# Redesigning an antibody against a DUF7674 protein

The target is a DUF7674 domain-containing protein from *Zooshikella ganghwensis*.

Target sequence: MSQSEFVYKLLSVCGGISSRWAGHLEFWEGEEAGHYNDMAVIVSYVVDSRVNNATDEFEVIFAIVEDAVNSSIRDTSELAIIGFLEGILLVGSHKGLTSKDFNDWLGVASNKSILELEQYFEGNT

Starting antibody Fv, with VH and VL each numbered sequentially: VH: EVQLVESGGGLVQPGGSLRLSCAASGFTLKYYVIHWVRQAPGKGLEWVARINVENGGTRYADSVKGRFTISADTSKNTAYLQMNSLRAEDTAVYYCAKLDFYFMYGAFAVWGQGTLVTVSS VL: DIQMTQSPSSLSASVGDRVTITCRASQDLSNGRKNLLAWYQQKPGKAPKLLIYWGWALESGVPSRFSGSGSGTDFTLTISSLQPEDFATYYCQQSRHPPWTFGQGTKVEIK

Structure prediction before any mutation:
Amino acid sequence: MSQSEFVYKLLSVCGGISSRWAGHLEFWEGEEAGHYNDMAVIVSYVVDSRVNNATDEFEVIFAIVEDAVNSSIRDTSELAIIGFLEGILLVGSHKGLTSKDFNDWLGVASNKSILELEQYFEGNT
Amino acid sequence: EVQLVESGGGLVQPGGSLRLSCAASGFTLKYYVIHWVRQAPGKGLEWVARINVENGGTRYADSVKGRFTISADTSKNTAYLQMNSLRAEDTAVYYCAKLDFYFMYGAFAVWGQGTLVTVSS
Amino acid sequence: DIQMTQSPSSLSASVGDRVTITCRASQDLSNGRKNLLAWYQQKPGKAPKLLIYWGWALESGVPSRFSGSGSGTDFTLTISSLQPEDFATYYCQQSRHPPWTFGQGTKVEIK
Repeated sequence: MSQSEFVYKLLSVCGGISSRWAGHLEFWEGEEAGHYNDMAVIVSYVVDSRVNNATDEFEVIFAIVEDAVNSSIRDTSELAIIGFLEGILLVGSHKGLTSKDFNDWLGVASNKSILELEQYFEGNT
Repeated sequence: EVQLVESGGGLVQPGGSLRLSCAASGFTLKYYVIHWVRQAPGKGLEWVARINVENGGTRYADSVKGRFTISADTSKNTAYLQMNSLRAEDTAVYYCAKLDFYFMYGAFAVWGQGTLVTVSS
Repeated sequence: DIQMTQSPSSLSASVGDRVTITCRASQDLSNGRKNLLAWYQQKPGKAPKLLIYWGWALESGVPSRFSGSGSGTDFTLTISSLQPEDFATYYCQQSRHPPWTFGQGTKVEIK
């Protein structure tokens, strides 16, 4: 699964993202935002959904993320870990969330990546 | 802690060149858009340029197009502003800045301390 | 280019005063959901500090006496009870269309 396929697969299961996505595309005025900027919009949507306790889509979203974390394509697994997983920790912290708020949906590889990211952040705080 | 630190400012004659550095710490530059914003002494703020570090996409203010080049070196976690054909009106404090959240759409949450460029005979 | 006009250019006020600064854009700053307008505070010798984004949203760590309002082309920054640390210059900024542009600034001075 390529980085682009990963992003589009997530978009296809984020039923409430279309207004955010349209604003994102308009902001870039036809320029490519890049996969990490694309992922940040998805992360923002997921974090706000968690804050509002609107988690019906999370089982599918985090299953797609788990597949990307396990991808043999390094760029895709990096985007899943740094773009999505680190993204939800960083954005979530501004909203009073921690990794525990996502535990019910994290797959095995995703959870391992979260723990490694948290160890790094603890060492730098 | 997320930080940006500018360096490389100084005194230069008109027509001269100078390269500014924006060193990032607490985050990986590769994933972000970095901006330069300048402020002439006693004046307001002027957006100068941006670089999308992931894909190399750039945009410039008309006042600097063809004279300034923004770039980044991900191995050094540093962005640069190469300033050529400098003019007296380029005299300013130069800040680098980034967004904190992508959904903020161009609000600059993180700024460096600034570096002074003086263009004078 | 979108021109940003602030009013007033300067004002004198006392601690405890309610201060209102306006910002007018030459074009609508809405993207259909949010107004792409930010407010900054700048003290002499310091970098600007983000106060407000989306025209109304308070940045983390900014005191609640700061508020933003308005939509479309007309925006207001309000300081409900001016404190000694609030004497500074304030800028509005649009991010609706590049080049991103700032207002000329409003200097708030002690009376």

All structures and binding changes here come from computational prediction, not from laboratory measurement.

## Round 1: VH Arg59 and VL Trp100

With lysine in place of VH Arg59 and isoleucine in place of VL Trp100, the modelled interface deteriorates sharply. In the starting design, the CDR-H2 arginine forms salt bridges with target Glu29 and Glu31, and the CDR-L3 tryptophan rests against target Phe27. The variant cannot be placed reliably, so its contacts are unknown. The starting design remains the baseline.

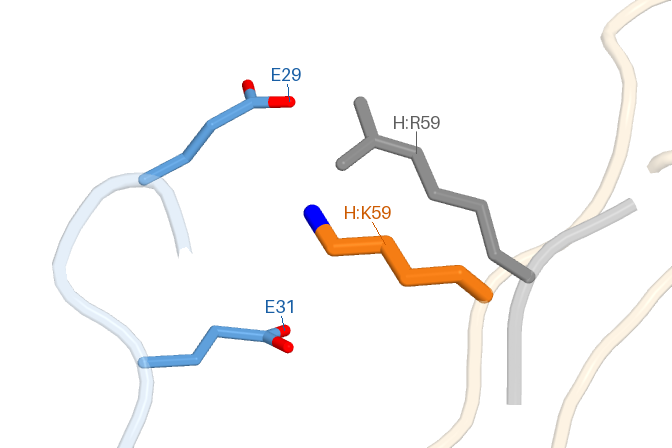
Lysine in place of VH Arg59 beside target Glu29 and Glu31, with the old side chain gray, the new one orange and target residues blue. Only one of the repeated predictions is pictured each time, with dashes for its possible hydrogen bonds; the description keeps to bonds found in a majority of the models.

## Round 2: VH Glu54 and Tyr102

Tyrosine goes in place of VH Glu54 and alanine in place of VH Tyr102, and the modelled interface deteriorates badly. Glu54, in CDR-H2, normally hydrogen-bonds to the backbone of target His35 and Tyr36, while Tyr102, in CDR-H3, covers target Asn37 and Ala40. No dependable arrangement emerges without that carboxylate and ring.

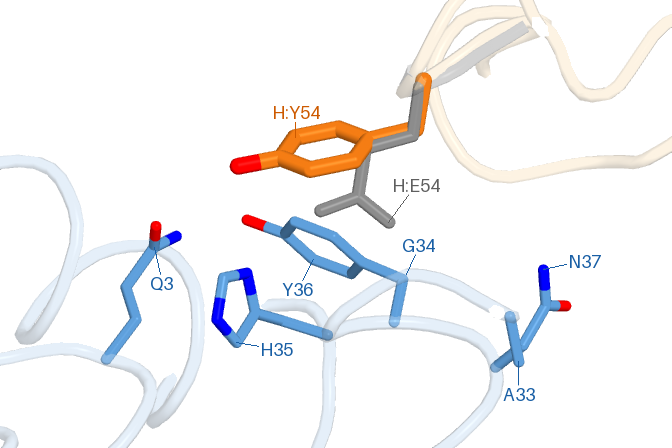
Tyrosine in place of VH Glu54, overlaid on the baseline pose near target His35 and Tyr36.

## Round 3: VH Val33 and Glu54

Isoleucine in place of VH Val33 and phenylalanine in place of VH Glu54 make the modelled interface deteriorate severely. The baseline's CDR-H1 valine sits against target Trp28. The variant's position is uncertain, but a phenylalanine side chain cannot reproduce the glutamate's hydrogen bonds, which is one plausible cause.

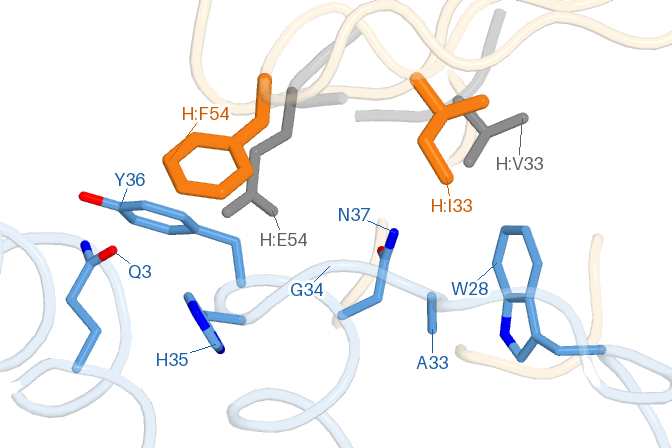
Phenylalanine in place of VH Glu54 and isoleucine in place of VH Val33, with target Trp28, His35 and Tyr36.

## Round 4: VH Phe101 and VL Ser95

With alanine in place of both VH Phe101 and VL Ser95, the modelled interface deteriorates. The CDR-H3 phenylalanine lies against target Val91 and His94, whereas alanine only grazes target Asn37 and Ala40. VL position 95, in CDR-L3, brushes target Phe27 either way, so lost aromatic packing seems the likelier explanation.

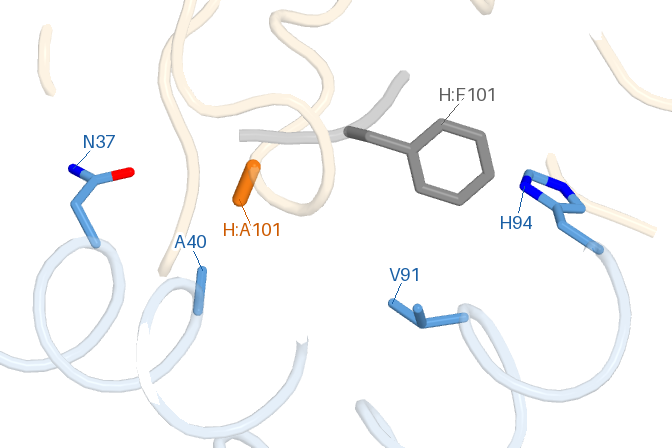
Alanine in place of VH Phe101, with target Asn37, Ala40, Val91 and His94.

## Round 5: VH Glu54 and VL His97

This round puts arginine in place of VH Glu54 and leucine in place of VL His97. The modelled interface deteriorates steeply, leaving no trustworthy pose. Arginine offers hydrogen-bond donors where the target backbone probably needs an acceptor, and leucine cannot make the CDR-L3 histidine's hydrogen bond to target Glu29.

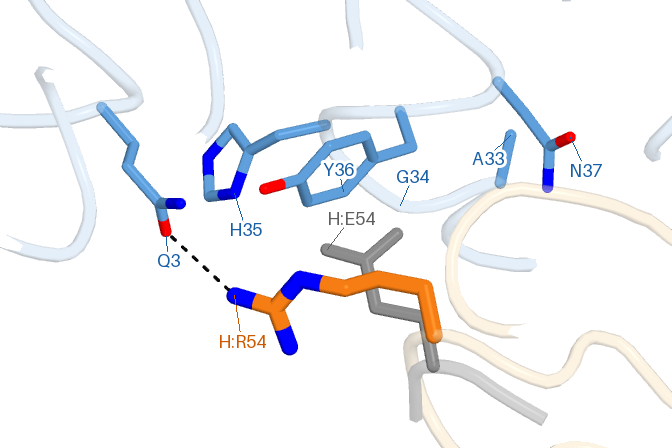
Arginine in place of VH Glu54, near target Gly34, His35 and Tyr36.

## Round 6: VH Tyr105 and VL Ser95

Given isoleucine in place of VH Tyr105 and proline in place of VL Ser95, the modelled interface deteriorates greatly. The CDR-H3 tyrosine nestles against target His24 and Phe27, but isoleucine finds no lasting contact. Proline skims Phe27 as serine does, though its rigid backbone could also disturb CDR-L3.

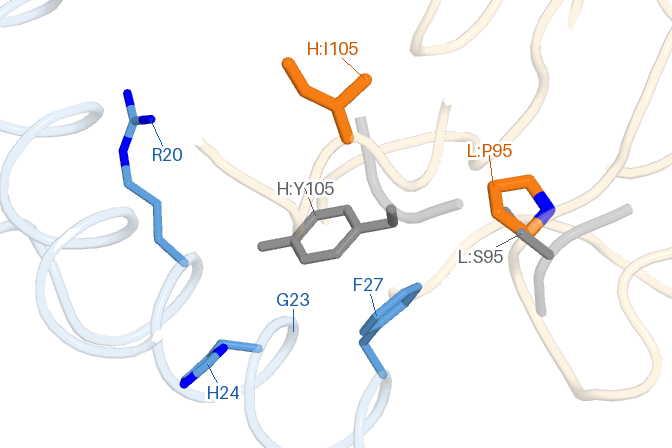
Isoleucine in place of VH Tyr105 and proline in place of VL Ser95, with target His24 and Phe27.

## Round 7: VH Tyr31 and Tyr102

Phenylalanine stands in place of VH Tyr31 and glutamine in place of VH Tyr102, and the modelled interface deteriorates. The CDR-H1 ring at position 31 stays on target Tyr36 but trades target Ile82 for Glu78. Glutamine only brushes target Tyr36, Asn37 and Ala40, suggesting a looser fit than tyrosine's.

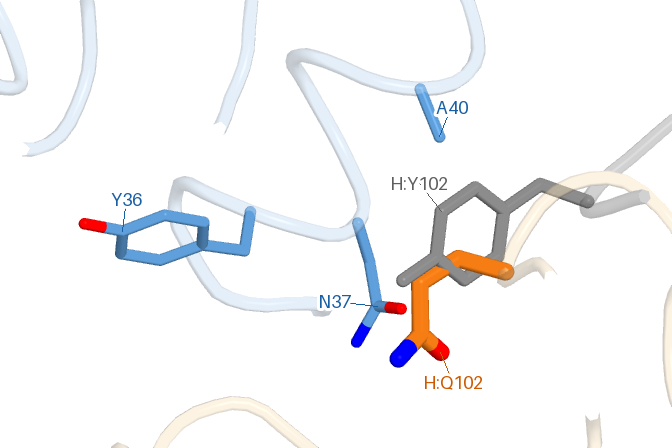
Glutamine in place of VH Tyr102, with target Tyr36, Asn37 and Ala40.

## Round 8: VH Arg50 and Tyr102

With tryptophan in place of VH Arg50 and histidine in place of VH Tyr102, the modelled interface deteriorates drastically. The CDR-H2 arginine leans on target Trp28 and pairs with target Glu31, a salt bridge tryptophan cannot form. Histidine also shrinks the ring at 102. Without a credible pose, either replacement could be responsible.

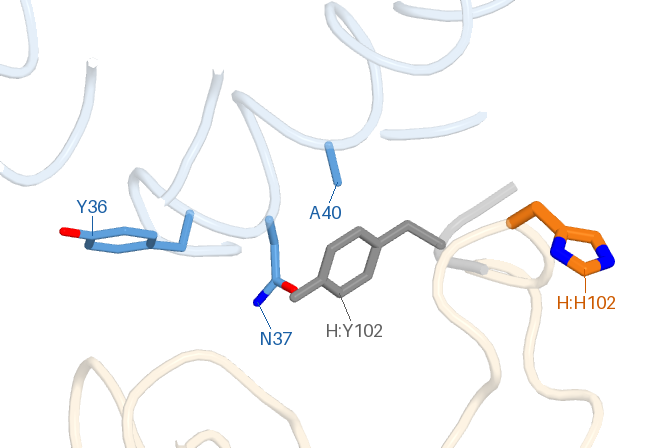
Histidine in place of VH Tyr102, overlaid on the baseline pose beside target Tyr36, Asn37 and Ala40.

## Round 9: VH Tyr31 and Gly106

Threonine in place of VH Tyr31 and leucine in place of VH Gly106 cause the modelled interface to deteriorate. Threonine retains the contacts with target Tyr36 and Ile82, and VH Thr28 gains hydrogen bonds to target Glu86. The CDR-H3 leucine reaches target Phe27, but VH Tyr105 loses that ring, perhaps through crowding. VH Arg59 also loses target Glu29.

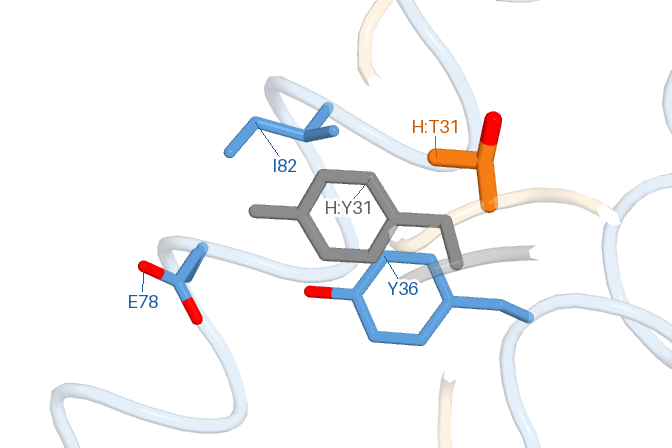
Threonine in place of VH Tyr31, with target Tyr36, Glu78 and Ile82.

## Round 10: VH Asn55 and VL Pro98

Arginine comes in place of VH Asn55 and serine in place of VL Pro98, and the modelled interface deteriorates. In CDR-H2, a hydrogen bond to the backbone of target Glu32 gives way to a salt bridge with its side chain. In CDR-L3, serine loses proline's faint contact with target Glu29. Salt bridges from VH Lys30 to target Glu78 and VH Arg59 to Glu29 disappear, possibly outweighing the new one.

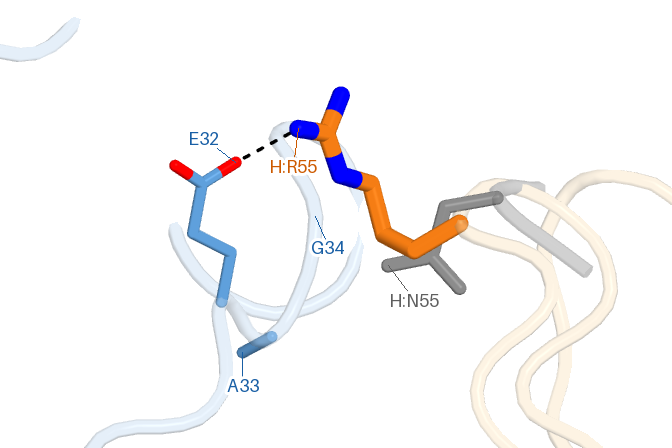
Arginine in place of VH Asn55, with target Glu32, Ala33 and Gly34.

## Round 11: VH Gly106 and VL Ser95

With serine in place of VH Gly106 and aspartate in place of VL Ser95, the modelled interface deteriorates heavily. Both original residues graze target Phe27; afterwards only the aspartate does, and a charge beside that nonpolar ring may be costly. Farther away, VH Lys30 loses target Glu78, and VH Glu54 no longer rests on target Tyr36.

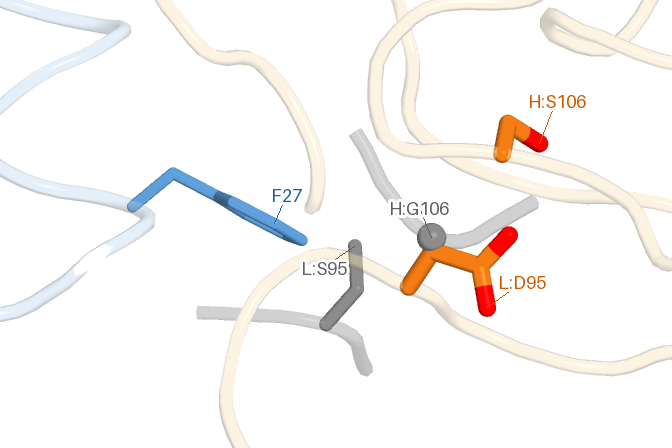
Aspartate in place of VL Ser95 and serine in place of VH Gly106, with target Phe27.

## Round 12: VH Phe103 and VL Leu36

The replacements are leucine in place of VH Phe103 and valine in place of VL Leu36, and the modelled interface deteriorates. These CDR-H3 and CDR-L1 positions lose marginal contacts with target Ser44 and Phe27, respectively, while VH Tyr105 gains hydrogen bonds to the target backbone. The contacts do not readily explain the result.

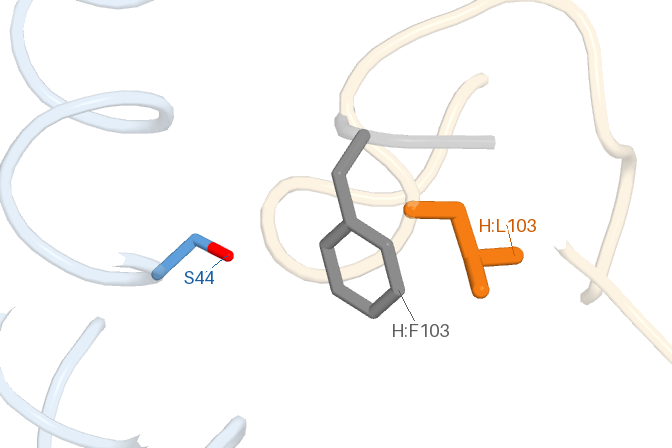
Leucine in place of VH Phe103, near target Ser44.

## Round 13: VH Glu54 and Phe103

When tyrosine in place of VH Glu54 accompanies valine in place of VH Phe103, the modelled interface deteriorates sharply. No reliable pose results. Phe103 has only a glancing contact with target Ser44, so suspicion falls on the glutamate's hydrogen bonds to target His35 and Tyr36, although this pairing cannot prove it.

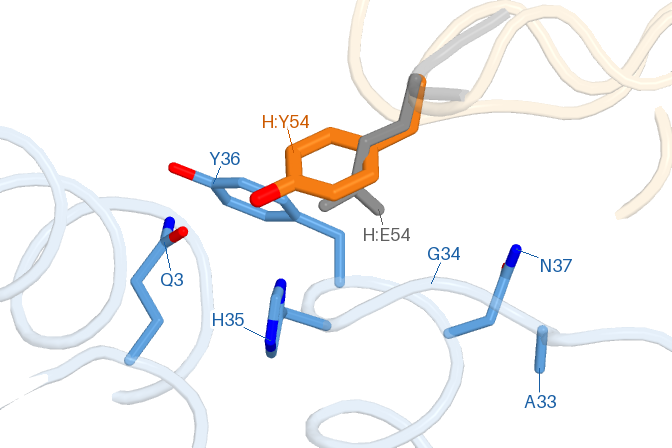
Tyrosine in place of VH Glu54, superimposed on the baseline pose with target Gly34, His35 and Tyr36.

## Round 14: VH Tyr31 and Met104

With arginine in place of VH Tyr31 and glutamate in place of VH Met104, the modelled interface improves. Arginine preserves the packing against target Tyr36 and Ile82, reaches target Glu86, and hydrogen-bonds to the backbone of target Ile82 and Gly83. In CDR-H3, where methionine has no stable partner, glutamate forms a salt bridge with target Arg20. Either gain may offset the lost bridge from VH Arg59 to target Glu29. Both replacements enter the baseline.

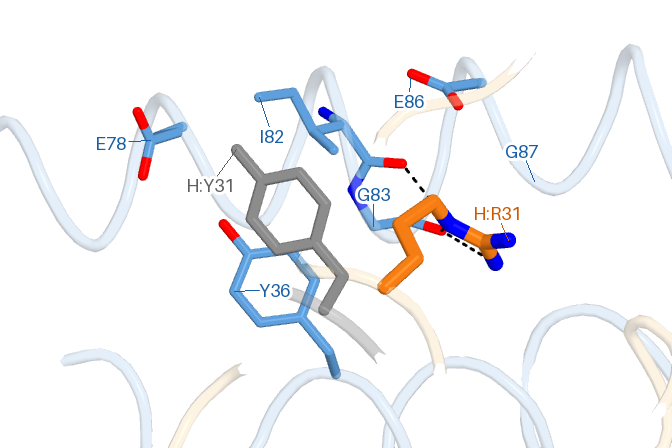
Arginine in place of VH Tyr31, with target Tyr36, Ile82, Gly83 and Glu86.

## Round 15: VH Val33 and VL Gly32

Asparagine goes in place of both VH Val33 and VL Gly32, and the modelled interface improves. VH position 33 loosens its contact with target Trp28. In CDR-L1, the previously unengaged position 32 now lies against target Arg20 and hydrogen-bonds to its backbone.

The pose also shifts, so the benefit may be partly indirect. VH Arg31 gives up its hydrogen bond to target Ile82 but gains one to target Tyr36 and a salt bridge with target Glu78, while VH Arg59 regains target Glu29. Both asparagines are carried forward.

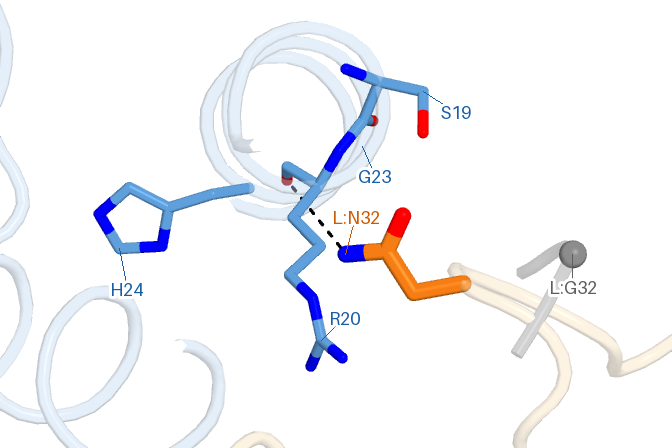
Asparagine in place of VL Gly32 near target Ser19 and Arg20, with the previous binder laid onto the new pose.

## Round 16: VL Asn31 and Pro98

Leucine in place of VL Asn31 and arginine in place of VL Pro98 improve the modelled interface. The CDR-L1 leucine gives up asparagine's hydrogen bond to the backbone of target Gly23 but extends the packing to target Glu26 and Phe27. Where proline merely brushes target Glu29, arginine forms salt bridges with both it and target Glu31, although VL His97 loses its hydrogen bond to Glu29. Broader packing and complementary charge may both contribute, and the pair is kept.

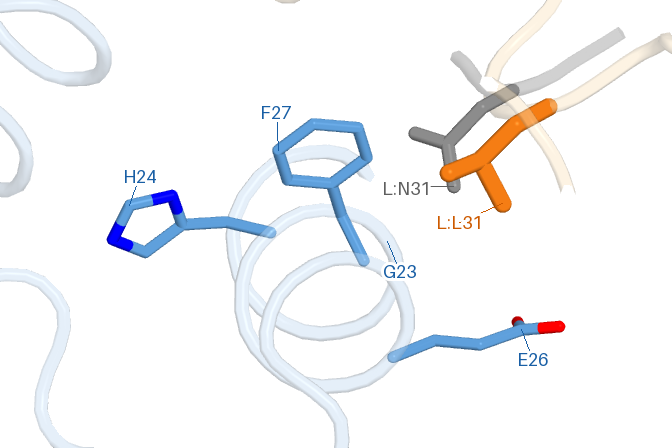
Leucine in place of VL Asn31, with target Gly23, Glu26 and Phe27.

## The resulting design

The best design combines the replacements from rounds 14, 15 and 16. Its modelled interface improves greatly on the starting one and is predicted with confidence.

Final sequence: VH: EVQLVESGGGLVQPGGSLRLSCAASGFTLKRYNIHWVRQAPGKGLEWVARINVENGGTRYADSVKGRFTISADTSKNTAYLQMNSLRAEDTAVYYCAKLDFYFEYGAFAVWGQGTLVTVSS VL: DIQMTQSPSSLSASVGDRVTITCRASQDLSLNRKNLLAWYQQKPGKAPKLLIYWGWALESGVPSRFSGSGSGTDFTLTISSLQPEDFATYYCQQSRHRPWTFGQGTKVEIK

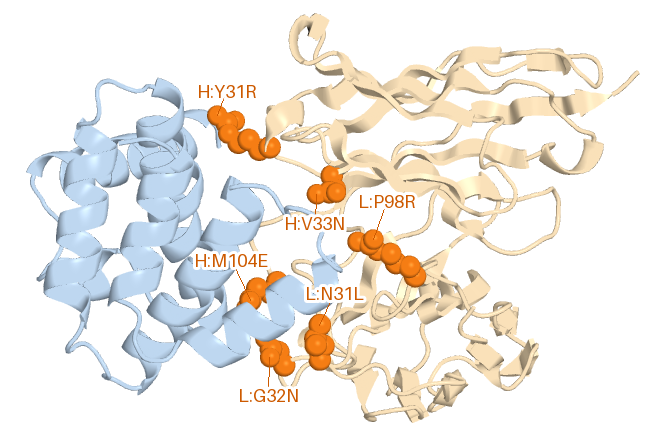
The final complex, with the target pale blue, the binder pale orange and side chains that differ from the start as orange spheres.

## What this target wants from a binder

The predictions favor positive side chains facing the target's glutamates: VH Lys30 and Arg31 at Glu78, VH Arg50 and Arg59 at Glu31, VL Arg98 at Glu29 and Glu31, and VL Arg96 at Glu26. Target Arg20 takes the opposite charge from VH Glu104, with VL Asn32 bonding to its backbone.

Along target residues 32 to 36, the favored partners are polar groups that bond to backbone: VH Asn52, Asn55 and Glu54. Every variant with an aromatic residue or arginine at VH position 54 is predicted to fare far worse.

Target Phe27 suits aromatic and aliphatic neighbors, here VH Tyr105 and VL Leu31, Leu36 and Trp100. The other CDR-H3 rings end up with different partners than at the start: VH Phe101 meets target Tyr36 and Asn37, VH Tyr102 meets target Glu86, Gly87 and Leu90, and VH Phe103 meets target Leu90, Val91 and His94.

Because replacements come in pairs, no single one has a proven effect. Taken together, the predictions argue against shrinking the CDR-H3 rings, removing the CDR-H2 glutamate or arginines, or putting an acid at VL position 95 beside target Phe27. They favor preserving that core while giving underused positions side chains that complement the nearby target surface.